# Fitting an antibody to the strands and loops of a beta-sandwich

The site on this LtfC/p132/Gp6 beta-sandwich domain-containing protein posed a mixed chemical problem. Aromatic and aliphatic side chains offered a surface to bury, but nearby lay carboxylates and amides, which give up water at a cost unless they find new partners. An antibody Fv had to accommodate both.

Target sequence: MKSYGLGWSPHRNHINLYTGADWILERTNPDGIFPPGTSIEIKWENGQTWPGSIDGDTVSWRVESATVALVPDQTEFTIWVRYPNAETSTTDDYPWIIGAARYQK

Starting heavy and light variable domains: VH: QVQLVQSGAEVKKPGSSVKVSCKASGYTSPLDGDSWVRQAPGQGLEYLGYIYPVIGYTNYNEKFKGRVTITADKSTSTAYMELSSLRSEDTAVYYCARSYIYGADEESGLVWGQGTMVTVSS VL: DVVMTQSPLSLPVTLGQPASISCRSSQSLLRSIGSNSLNWFQQRPGQSPRRLIYKASNRVSGVPDRFSGSGSGTDFTLKISRVEAEDVGVYYCMQSFQNPPTFGQGTKLEIK

The predicted pose of the binder on its target:
């Protein structure tokens, strides 16, 4: 986390990829189920988007190897958490994790 | 390391209310959540409710409908649980627990407060 | 609400021997991706609970490898391969698939 500043500061990490492999990830919220209408997605700077599947207390991804292949090494990403805002008919968006792809050799 | 510190023990009369606080020592992410669980003497754990402090979303165990209110103050990183119309059956240790969702490769963290004894006696 | 039922409720064990605790849910905890929203907690005497197992079978970092979880759907088991004195306490299963999250009744593990 960056030092205290304006707005939310996301965590920094990498997304580890392997040539020819699917990418699978789960994250579980141990305190309960995500608020209704929540969406979580990985947005790559090259234009790719990997939406997460939310099921109860868990967000998950299964990204097939052909889709993984569309993301070059060192491509930057942000994982966004989007909460519905009924008053505006839009979402309140928060960056959760930022970083870059890291292909394992 | 995140540490949760709860307010001190309370003795209450039936029909009154109690408000227990739970304060974190760290920064809160938009995915952090606070839950409240109680444990009567010699009994098991019972879920009261949950809050997402960023948006104020709450969910309550229907058993406590109308008696429990969970709030959070983001500026002080403090969560509150208020239980009204207290009965002797509400005598319990009240715990808060906070989830922290860390980077893509790590398991989500879950930290418990030390517990707050609430005694309801006439 | 999803009802979580533990068996046994009291479990006296000789030091060094295995222990097994059963948990059954009234509804399936199996997510569409194939994992289960089932947690195991340990509460040592006088302490706050701590989580041992998440997703039915995954150990939390720092939990000894003598603890293991198994099961799927509605039937789950926590095993301790060799009970140590520090394992005394009450063990709870908890589902986090449907609101509200619910706990089993607890299983008190004691040394004979």
């Amino acid at each position: 986390m960056k030092s205290y500043g304006l707005g939310w500061s996301p965590h920094r990490n990498h997304i580890n990829l392997y040539t020819g492999a699917d990418w699978i990830l789960e994250r579980t919220n141990p305190d309960g189920i995500f608020p209704p209408g929540t969406s979580i997605e990985i947005k790559w700077e090259n234009g790719q988007t990997w939406p997460g599947s939310i099921d109860g207390d868990t967000v998950s991804w299964r990204v097939e190897s052909a889709t993984v292949a569309l993301v070059p090494d060192q491509t930057e990403f942000t994982i966004w958490v989007r909460y519905p805002n009924a008053e505006t008919s839009t979402t309140d968006d928060y960056p959760w994790i930022i970083g870059a792809a890291r292909y394992q050799k | 390391q995140v540490q949760l510190v709860q307010s001190g023990a309370e003795v209450k009369k039936p029909g009154s209310s109690v408000k227990v606080s739970c304060k974190a020592s760290g920064y809160t992410s938009p995915l952090d959540g606070d839950s409240w669980v109680r444990q009567a003497p010699g009994q098991g754990l019972e879920y009261l409710g949950y809050i997402y402090p960023v948006i104020g979303y709450t969910n309550y165990n229907e058993k406590f409908k109308g008696r429990v209110t969970i709030t959070a103050d983001k500026s002080t990183s403090t969560a509150y649980m208020e239980l009204s119309s207290l009965r002797s059956e509400d005598t319990a240790v009240y715990y808060c627990a906070r989830s922290y969702i860390y980077g893509a490769d790590e398991e989500s963290g879950l930290v418990w407060g030390q517990g707050t004894m609430v005694t309801v006696s006439s | 609400d999803v009802v979580m039922t533990q068996s046994p409720l009291s479990l006296p064990v000789t030091l060094g021997q295995p222990a097994s605790i059963s948990c059954r849910s009234s509804q399936s905890l199996l997510r569409s991706i194939g994992s289960n929203s089932l947690n195991w907690f340990q509460q040592r005497p006088g302490q706050s609970p701590r989580r041992l197992i998440y997703k039915a079978s995954n150990r939390v970092s720092g939990v000894p490898d003598r603890f293991s979880g198994s099961g799927s759907g509605t039937d789950f088991t926590l095993k301790i391969s060799r009970v140590e004195a520090e394992d005394v306490g009450v063990y709870y299963c908890m589902q986090s698939f449907q609101n509200p999250p619910t706990f089993g009744q607890g299983t008190k593990l004691e040394i004979k």

All structures and outcomes described here were computed, and none came from a binding experiment. Numbering ran sequentially along each chain, with no antibody scheme applied. A script chose the replacements, and each variant was compared with its parent, the best design up to that point.

## Heavy CDR2 and the light-chain contacts

The first variant combined heavy p.Tyr52Ser and p.Tyr57Leu, and in the model it appeared to impair binding. In the parent, heavy Tyr52 hydrogen-bonded to target Asn29 and lay against target Pro35, while heavy Tyr57 covered target Pro35 and Pro36. Aromatic faces pair well with proline rings, so removing both tyrosines plausibly stripped this loop of support. The variant could not be placed reliably on the target, leaving its contacts unknown, and the parent was kept.

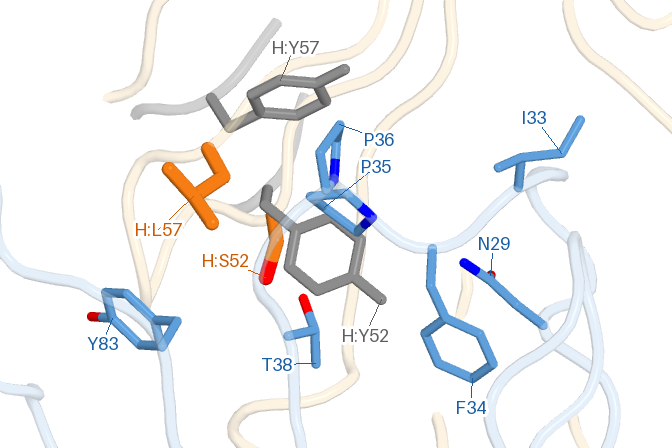
Heavy p.Tyr52Ser and p.Tyr57Leu near target Asn29, Pro35 and Pro36, with old side chains in gray, new ones in orange and target residues in blue. These views use one predicted model apiece and draw its polar contacts as dashes; a bond that most other predictions lack is treated as absent in the text.

With heavy p.Asp105Asn and light p.Lys55Arg, predicted binding held about steady versus the parent. Heavy residue 105 only grazed the target in either form. Light Arg55 preserved the lysine's salt bridge to target Glu26 and added a hydrogen bond to target Thr28, suggesting that either positive side chain could serve. Neither replacement was retained.

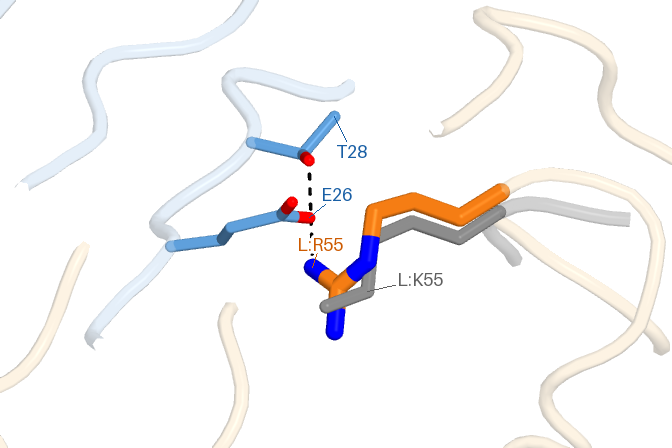
Light p.Lys55Arg beside target Glu26 and Thr28.

Next came light p.Pro101Leu, a predicted improvement on the parent. The proline in light CDR3 had made no lasting contact, whereas the leucine reached target Gly32. Glycine leaves its backbone accessible, and the longer side chain may have filled the space over it. Elsewhere, heavy Ser29 gained a hydrogen bond to target Trp96 and light Arg31 lost its salt bridge to target Glu26, so the effect may not have been purely local. This variant became the parent.

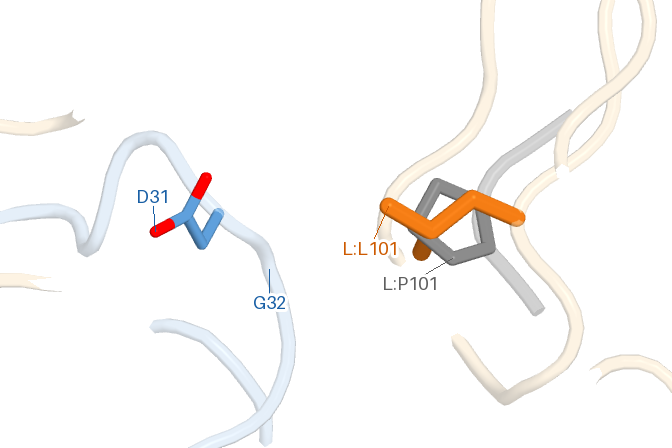
Light p.Pro101Leu beside target Asp31 and Gly32.

## Heavy CDR1 and the aromatic surface

For heavy p.Asp34Thr with p.Tyr102Trp, computed affinity was lower than the parent's. Heavy Asp34 had brushed target Asp31, and the threonine found no stable partner. Heavy Tyr102 had also been peripheral, but the tryptophan pressed against target Pro30, Phe34 and Trp96. Meanwhile, heavy CDR1 lost hydrogen bonds to target His11 and Trp96. The larger ring may have won its place at that loop's expense, although the two replacements were not separated. Both were dropped.

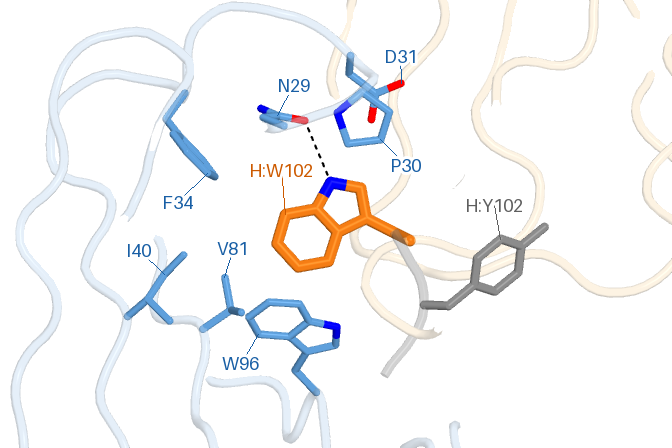
Heavy p.Tyr102Trp among target Pro30, Phe34 and Trp96, with the parent superimposed on the variant's pose.

The predicted verdict on heavy p.Ser29Gln with p.Tyr57Val was greatly reduced binding. The pair removed the serine that bonded to target Trp96 and the ring that covered target Pro35 and Pro36. No trustworthy arrangement of the complex emerged, and the variant was discarded. Both variants lacking heavy Tyr57 had thus fared poorly, which hinted that the ring mattered, though each carried another replacement too.

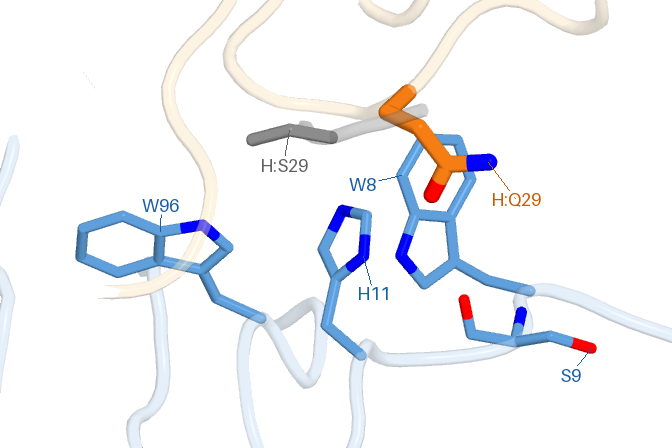
Heavy p.Ser29Gln near target Trp8, His11 and Trp96, with the variant superimposed on the parent's pose.

Heavy p.Pro30Leu could be thought of as a large downgrade to modeled binding. The proline had nestled among target Trp8, Val81, Tyr94 and Trp96, its backbone hydrogen-bonded to target Tyr83. Leucine kept only target Trp8, and neighboring heavy Leu31 lost its hold on target Phe34. Hydrophobicity alone seemed insufficient: the compact ring probably both fitted the hollow and set the loop's shape. The proline stayed.

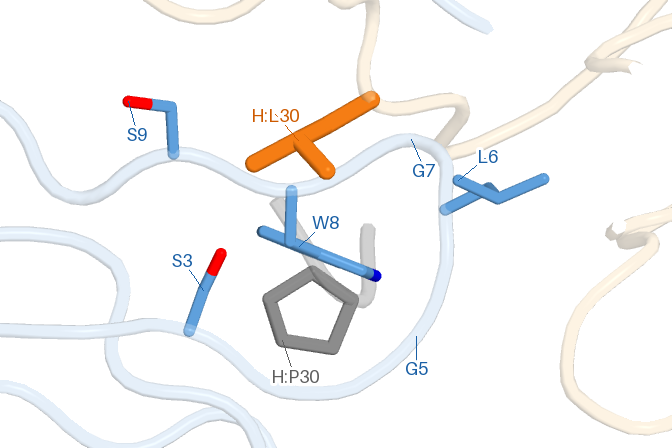
Heavy p.Pro30Leu near target Gly7, Trp8 and Ser9, with the parent superimposed on the variant's pose.

## The CDR3 loops and the charged surface

Modeled together, heavy p.Ala104Asp and light p.Ser96Thr appeared to enhance binding. Heavy residue 104 remained at the fringe, near target Asn13. Light Thr96 kept the serine's hydrogen bond to target Asp57 and also touched target Asp31, which gained a salt bridge from light Arg51. Threonine adds a methyl group while preserving the hydroxyl, which may have tightened the fit, but neither replacement could be credited alone. Both passed into the new parent.

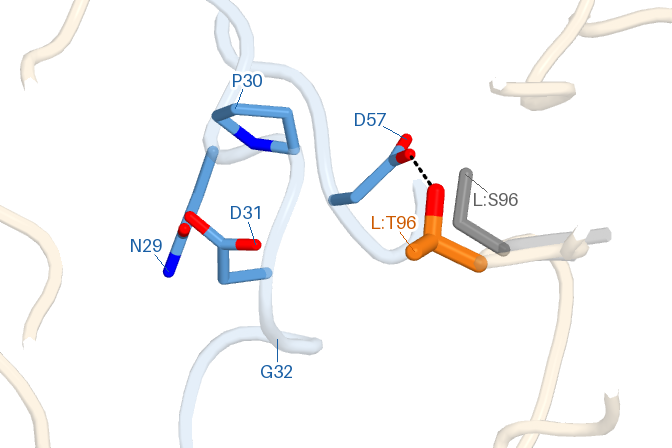
Light p.Ser96Thr near target Asp31 and Asp57.

With heavy p.Gly103Leu, predicted binding stayed roughly level with the parent's. Glycine had offered a backbone hydrogen bond to target Asn13. Leucine bonded through its backbone to target Arg27 instead, and rested against that residue and target Ile79 and Ile97. Losses elsewhere, including the bond from heavy Pro30 to target Tyr83, may have offset the added burial. The parent was unchanged.

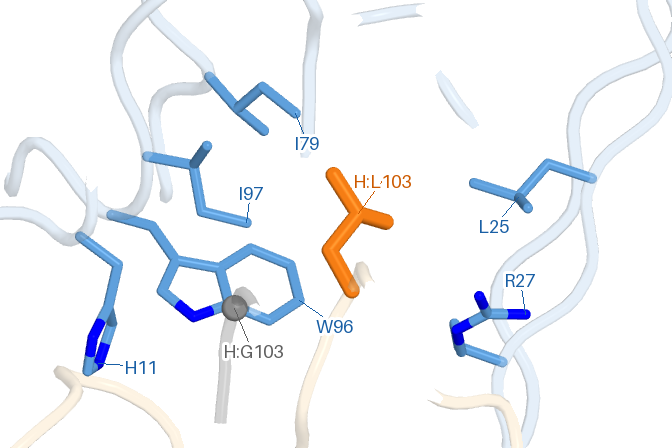
Heavy p.Gly103Leu beside target Arg27, Ile79 and Ile97.

Light p.Ser37Arg with p.Gln98Ile entered as a predicted regression from the parent. Light Ser37 had hydrogen-bonded to target Asp57; the arginine formed a salt bridge there and a hydrogen bond to target Thr58. Light residue 98 merely skimmed target Ile33 before and after. The new contacts did not explain the decline, though the loss of light Ser32's backbone bond to target Asp55 suggested that arginine's bulk disturbed light CDR1. The pair was set aside.

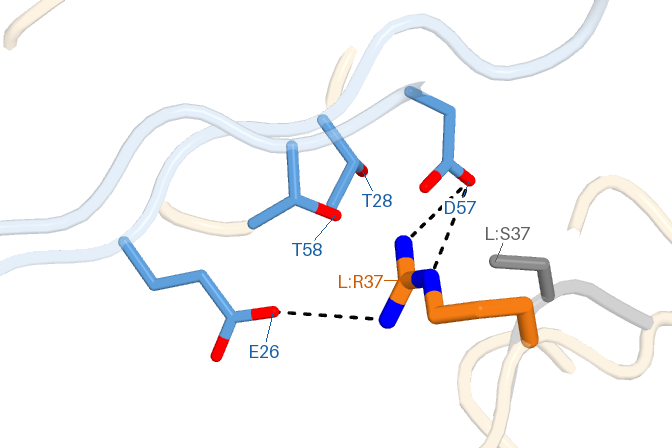
Light p.Ser37Arg near target Thr28, Asp57 and Thr58.

The computed affinity of the heavy p.Glu106Asp variant was seemingly about the same as the parent's. Glutamate had leaned against target Arg27, and the shorter aspartate made a salt bridge with it. Such an ion pair may repay little more than the cost of shedding water. Glutamate was kept.

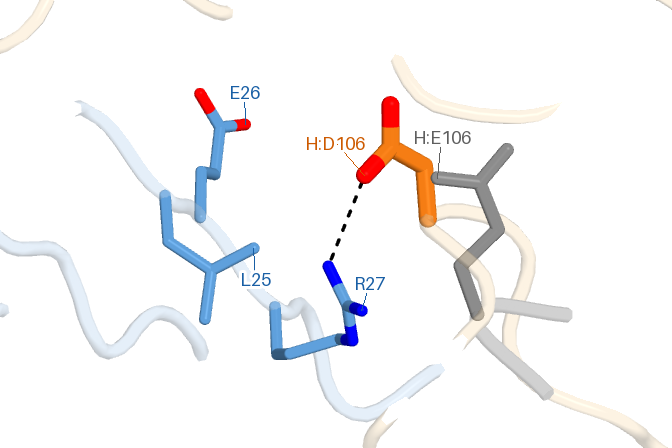
Heavy p.Glu106Asp beside target Leu25, Glu26 and Arg27.

The model's verdict on light p.Lys55Asp was reduced binding. Lysine had formed a salt bridge with target Glu26, whereas aspartate set one negative charge near another, and a new hydrogen bond to target Thr28 apparently failed to compensate. Together with the earlier tolerance of arginine, this pointed to a preference for positive charge. The lysine remained.

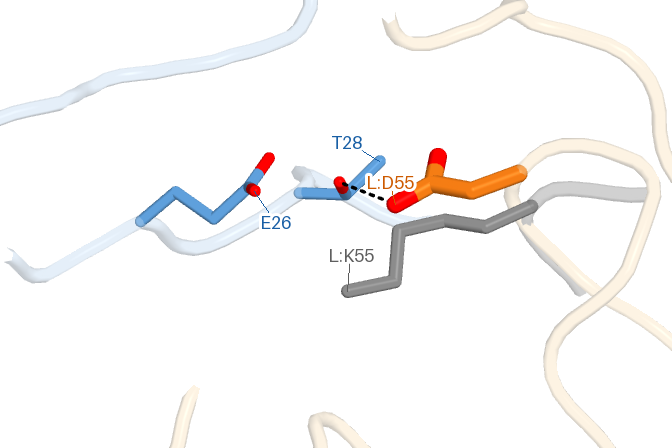
Light p.Lys55Asp beside target Glu26 and Thr28.

## Across the heavy-chain loops

Heavy p.Ser29Phe with p.Pro30Tyr amounted to a severe downgrade in predicted binding. In this parent, heavy Ser29 touched the target only lightly, and phenylalanine found no steady contact. Heavy Tyr30 reached just target Trp8, giving up the proline's contacts with target Val81, Tyr83, Tyr94 and Trp96. Heavy Leu31 again lost target Phe34. The resemblance to the heavy Leu30 variant made proline loss the likely cause, and neither replacement was kept.

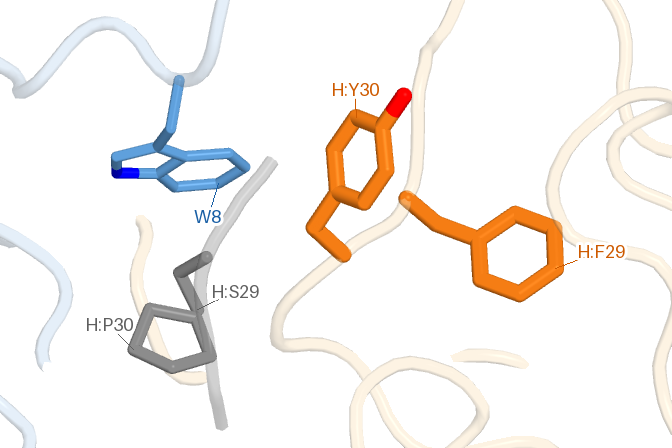
Heavy p.Ser29Phe and p.Pro30Tyr near target Trp8, with the parent superimposed on the variant's pose.

The next replacement modeled was heavy p.Gly33Ser, and it appeared to strengthen binding. Glycine had made no persistent contact, while serine hydrogen-bonded to target Asn29 and Asp31. A small hydroxyl probably suited this polar loop because it could satisfy an amide and a carboxylate without crowding them. Heavy Ser35 also regained a hydrogen bond to target Asp31, although light Arg51 lost its salt bridge there. This variant became the parent.

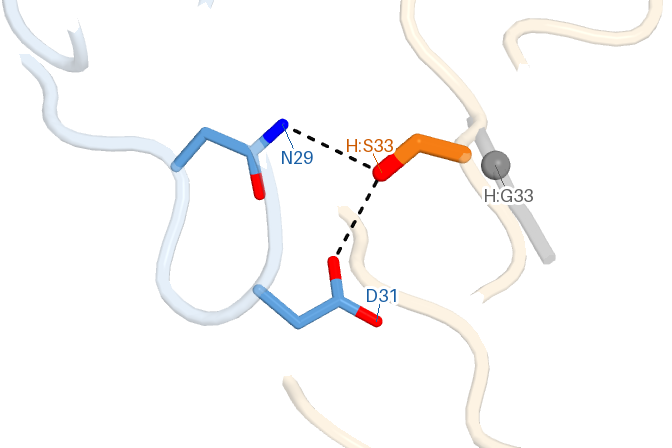
Heavy p.Gly33Ser beside target Asn29 and Asp31.

With heavy p.Val54Ile and p.Gly103Leu, predicted binding improved over the parent. Heavy Ile54 kept the valine's contacts with target Trp8 and Tyr94 and extended to target Tyr83. Heavy Leu103 replaced a glycine that hardly met the target, settling against target Asn13, Ile79 and Ile97 with a backbone bond to target Arg27. Leucine alone had been neutral, so the gain may have come from isoleucine or from the combination, but the parent had also changed since that comparison. Both were carried forward.

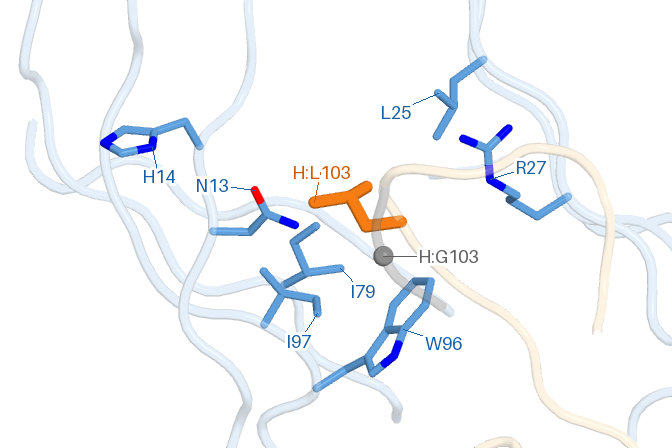
Heavy p.Gly103Leu among target Asn13, Arg27, Ile79 and Ile97.

Heavy p.Glu106Asp, entered against this newer parent, brought essentially no change in computed binding. Glutamate now only glanced off target Glu26 and Arg27, and aspartate again formed a salt bridge with the arginine. That ion pair thus seemed worth little in either background, and it was not adopted.

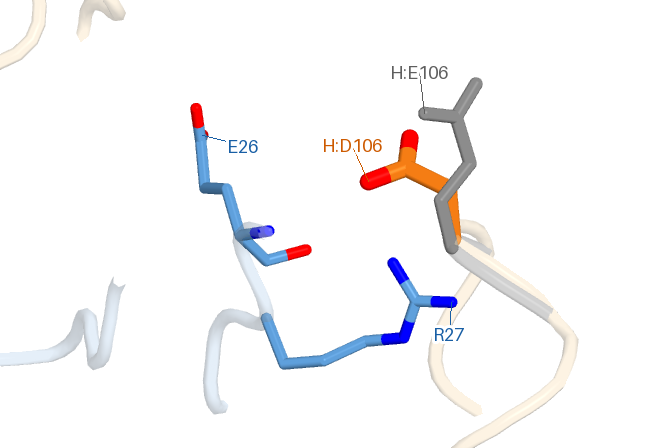
Heavy p.Glu106Asp beside target Glu26 and Arg27.

For heavy p.Ile55Gly, predicted affinity seemed much the same as the parent's. Isoleucine had rested on target Tyr83 and Tyr94, which glycine scarcely reached. Neighboring heavy Ile54 lost contact with target Tyr83 but gained a backbone hydrogen bond to target Tyr94, so a more flexible turn may have made up for the missing side chain. The parent was retained.

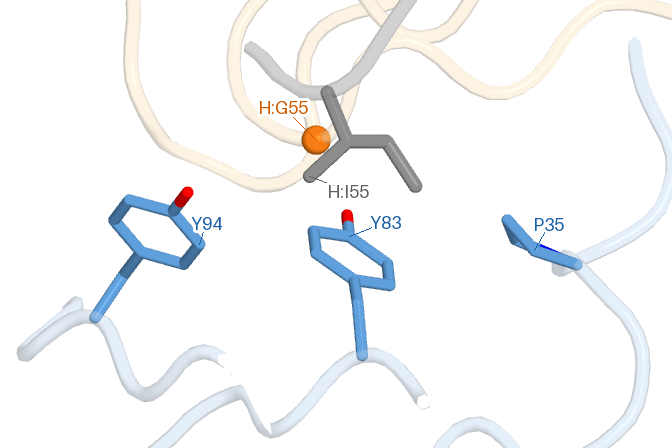
Heavy p.Ile55Gly near target Pro35, Tyr83 and Tyr94.

## The whole interface

The best design carried heavy p.Gly33Ser, p.Val54Ile, p.Gly103Leu and p.Ala104Asp with light p.Ser96Thr and p.Pro101Leu. Its predicted binding was far better than the starting design's, and its interface was modeled with confidence.

Final sequences: VH: QVQLVQSGAEVKKPGSSVKVSCKASGYTSPLDSDSWVRQAPGQGLEYLGYIYPIIGYTNYNEKFKGRVTITADKSTSTAYMELSSLRSEDTAVYYCARSYIYLDDEESGLVWGQGTMVTVSS VL: DVVMTQSPLSLPVTLGQPASISCRSSQSLLRSIGSNSLNWFQQRPGQSPRRLIYKASNRVSGVPDRFSGSGSGTDFTLKISRVEAEDVGVYYCMQTFQNPLTFGQGTKLEIK

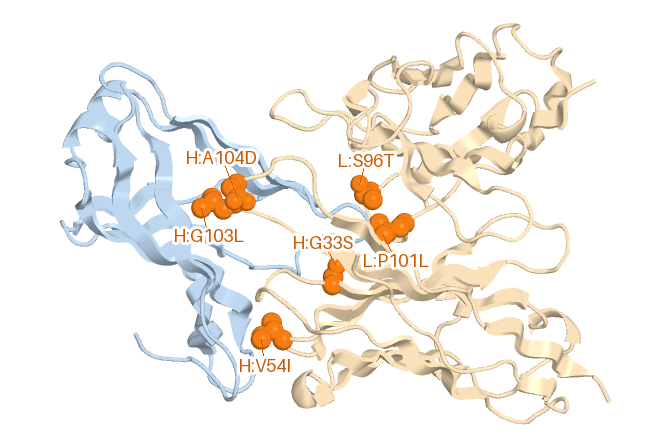
The final complex, with the target in pale blue, the binder in pale orange and side chains that differ from the start as orange spheres.

On the target's aromatic surface, the predictions favored compact nonpolar side chains, most clearly heavy Pro30 among target Trp8, Val81, Tyr94 and Trp96, flanked by heavy Leu31 and Ile54. Heavy Leu103, favored only together with heavy Ile54, covered target Ile79 and Ile97. Tyrosines at heavy 52 and 57 lay over target Pro35, although neither was tested alone.

Around target Asn29 and Asp31, the favored design supplied small hydroxyls at heavy 33, 35 and 99, with a leucine at light 101 against the same loop. The light chain met target Asp55 and Asp57 with its Arg31 and hydroxyls at positions 32, 37 and 96, and met target Glu26 with a positive charge at position 55.

The predictions argued against larger residues at heavy 30 and an acid at light 55. Less certainly, because the replacements came in pairs, they disfavored removing those heavy CDR2 tyrosines or adding bulk at heavy 102 or light 37. Heavy 55, 105 and 106 tolerated the changes tried. New contacts alone did not ensure a predicted gain, and had to be weighed against what neighboring loops gave up.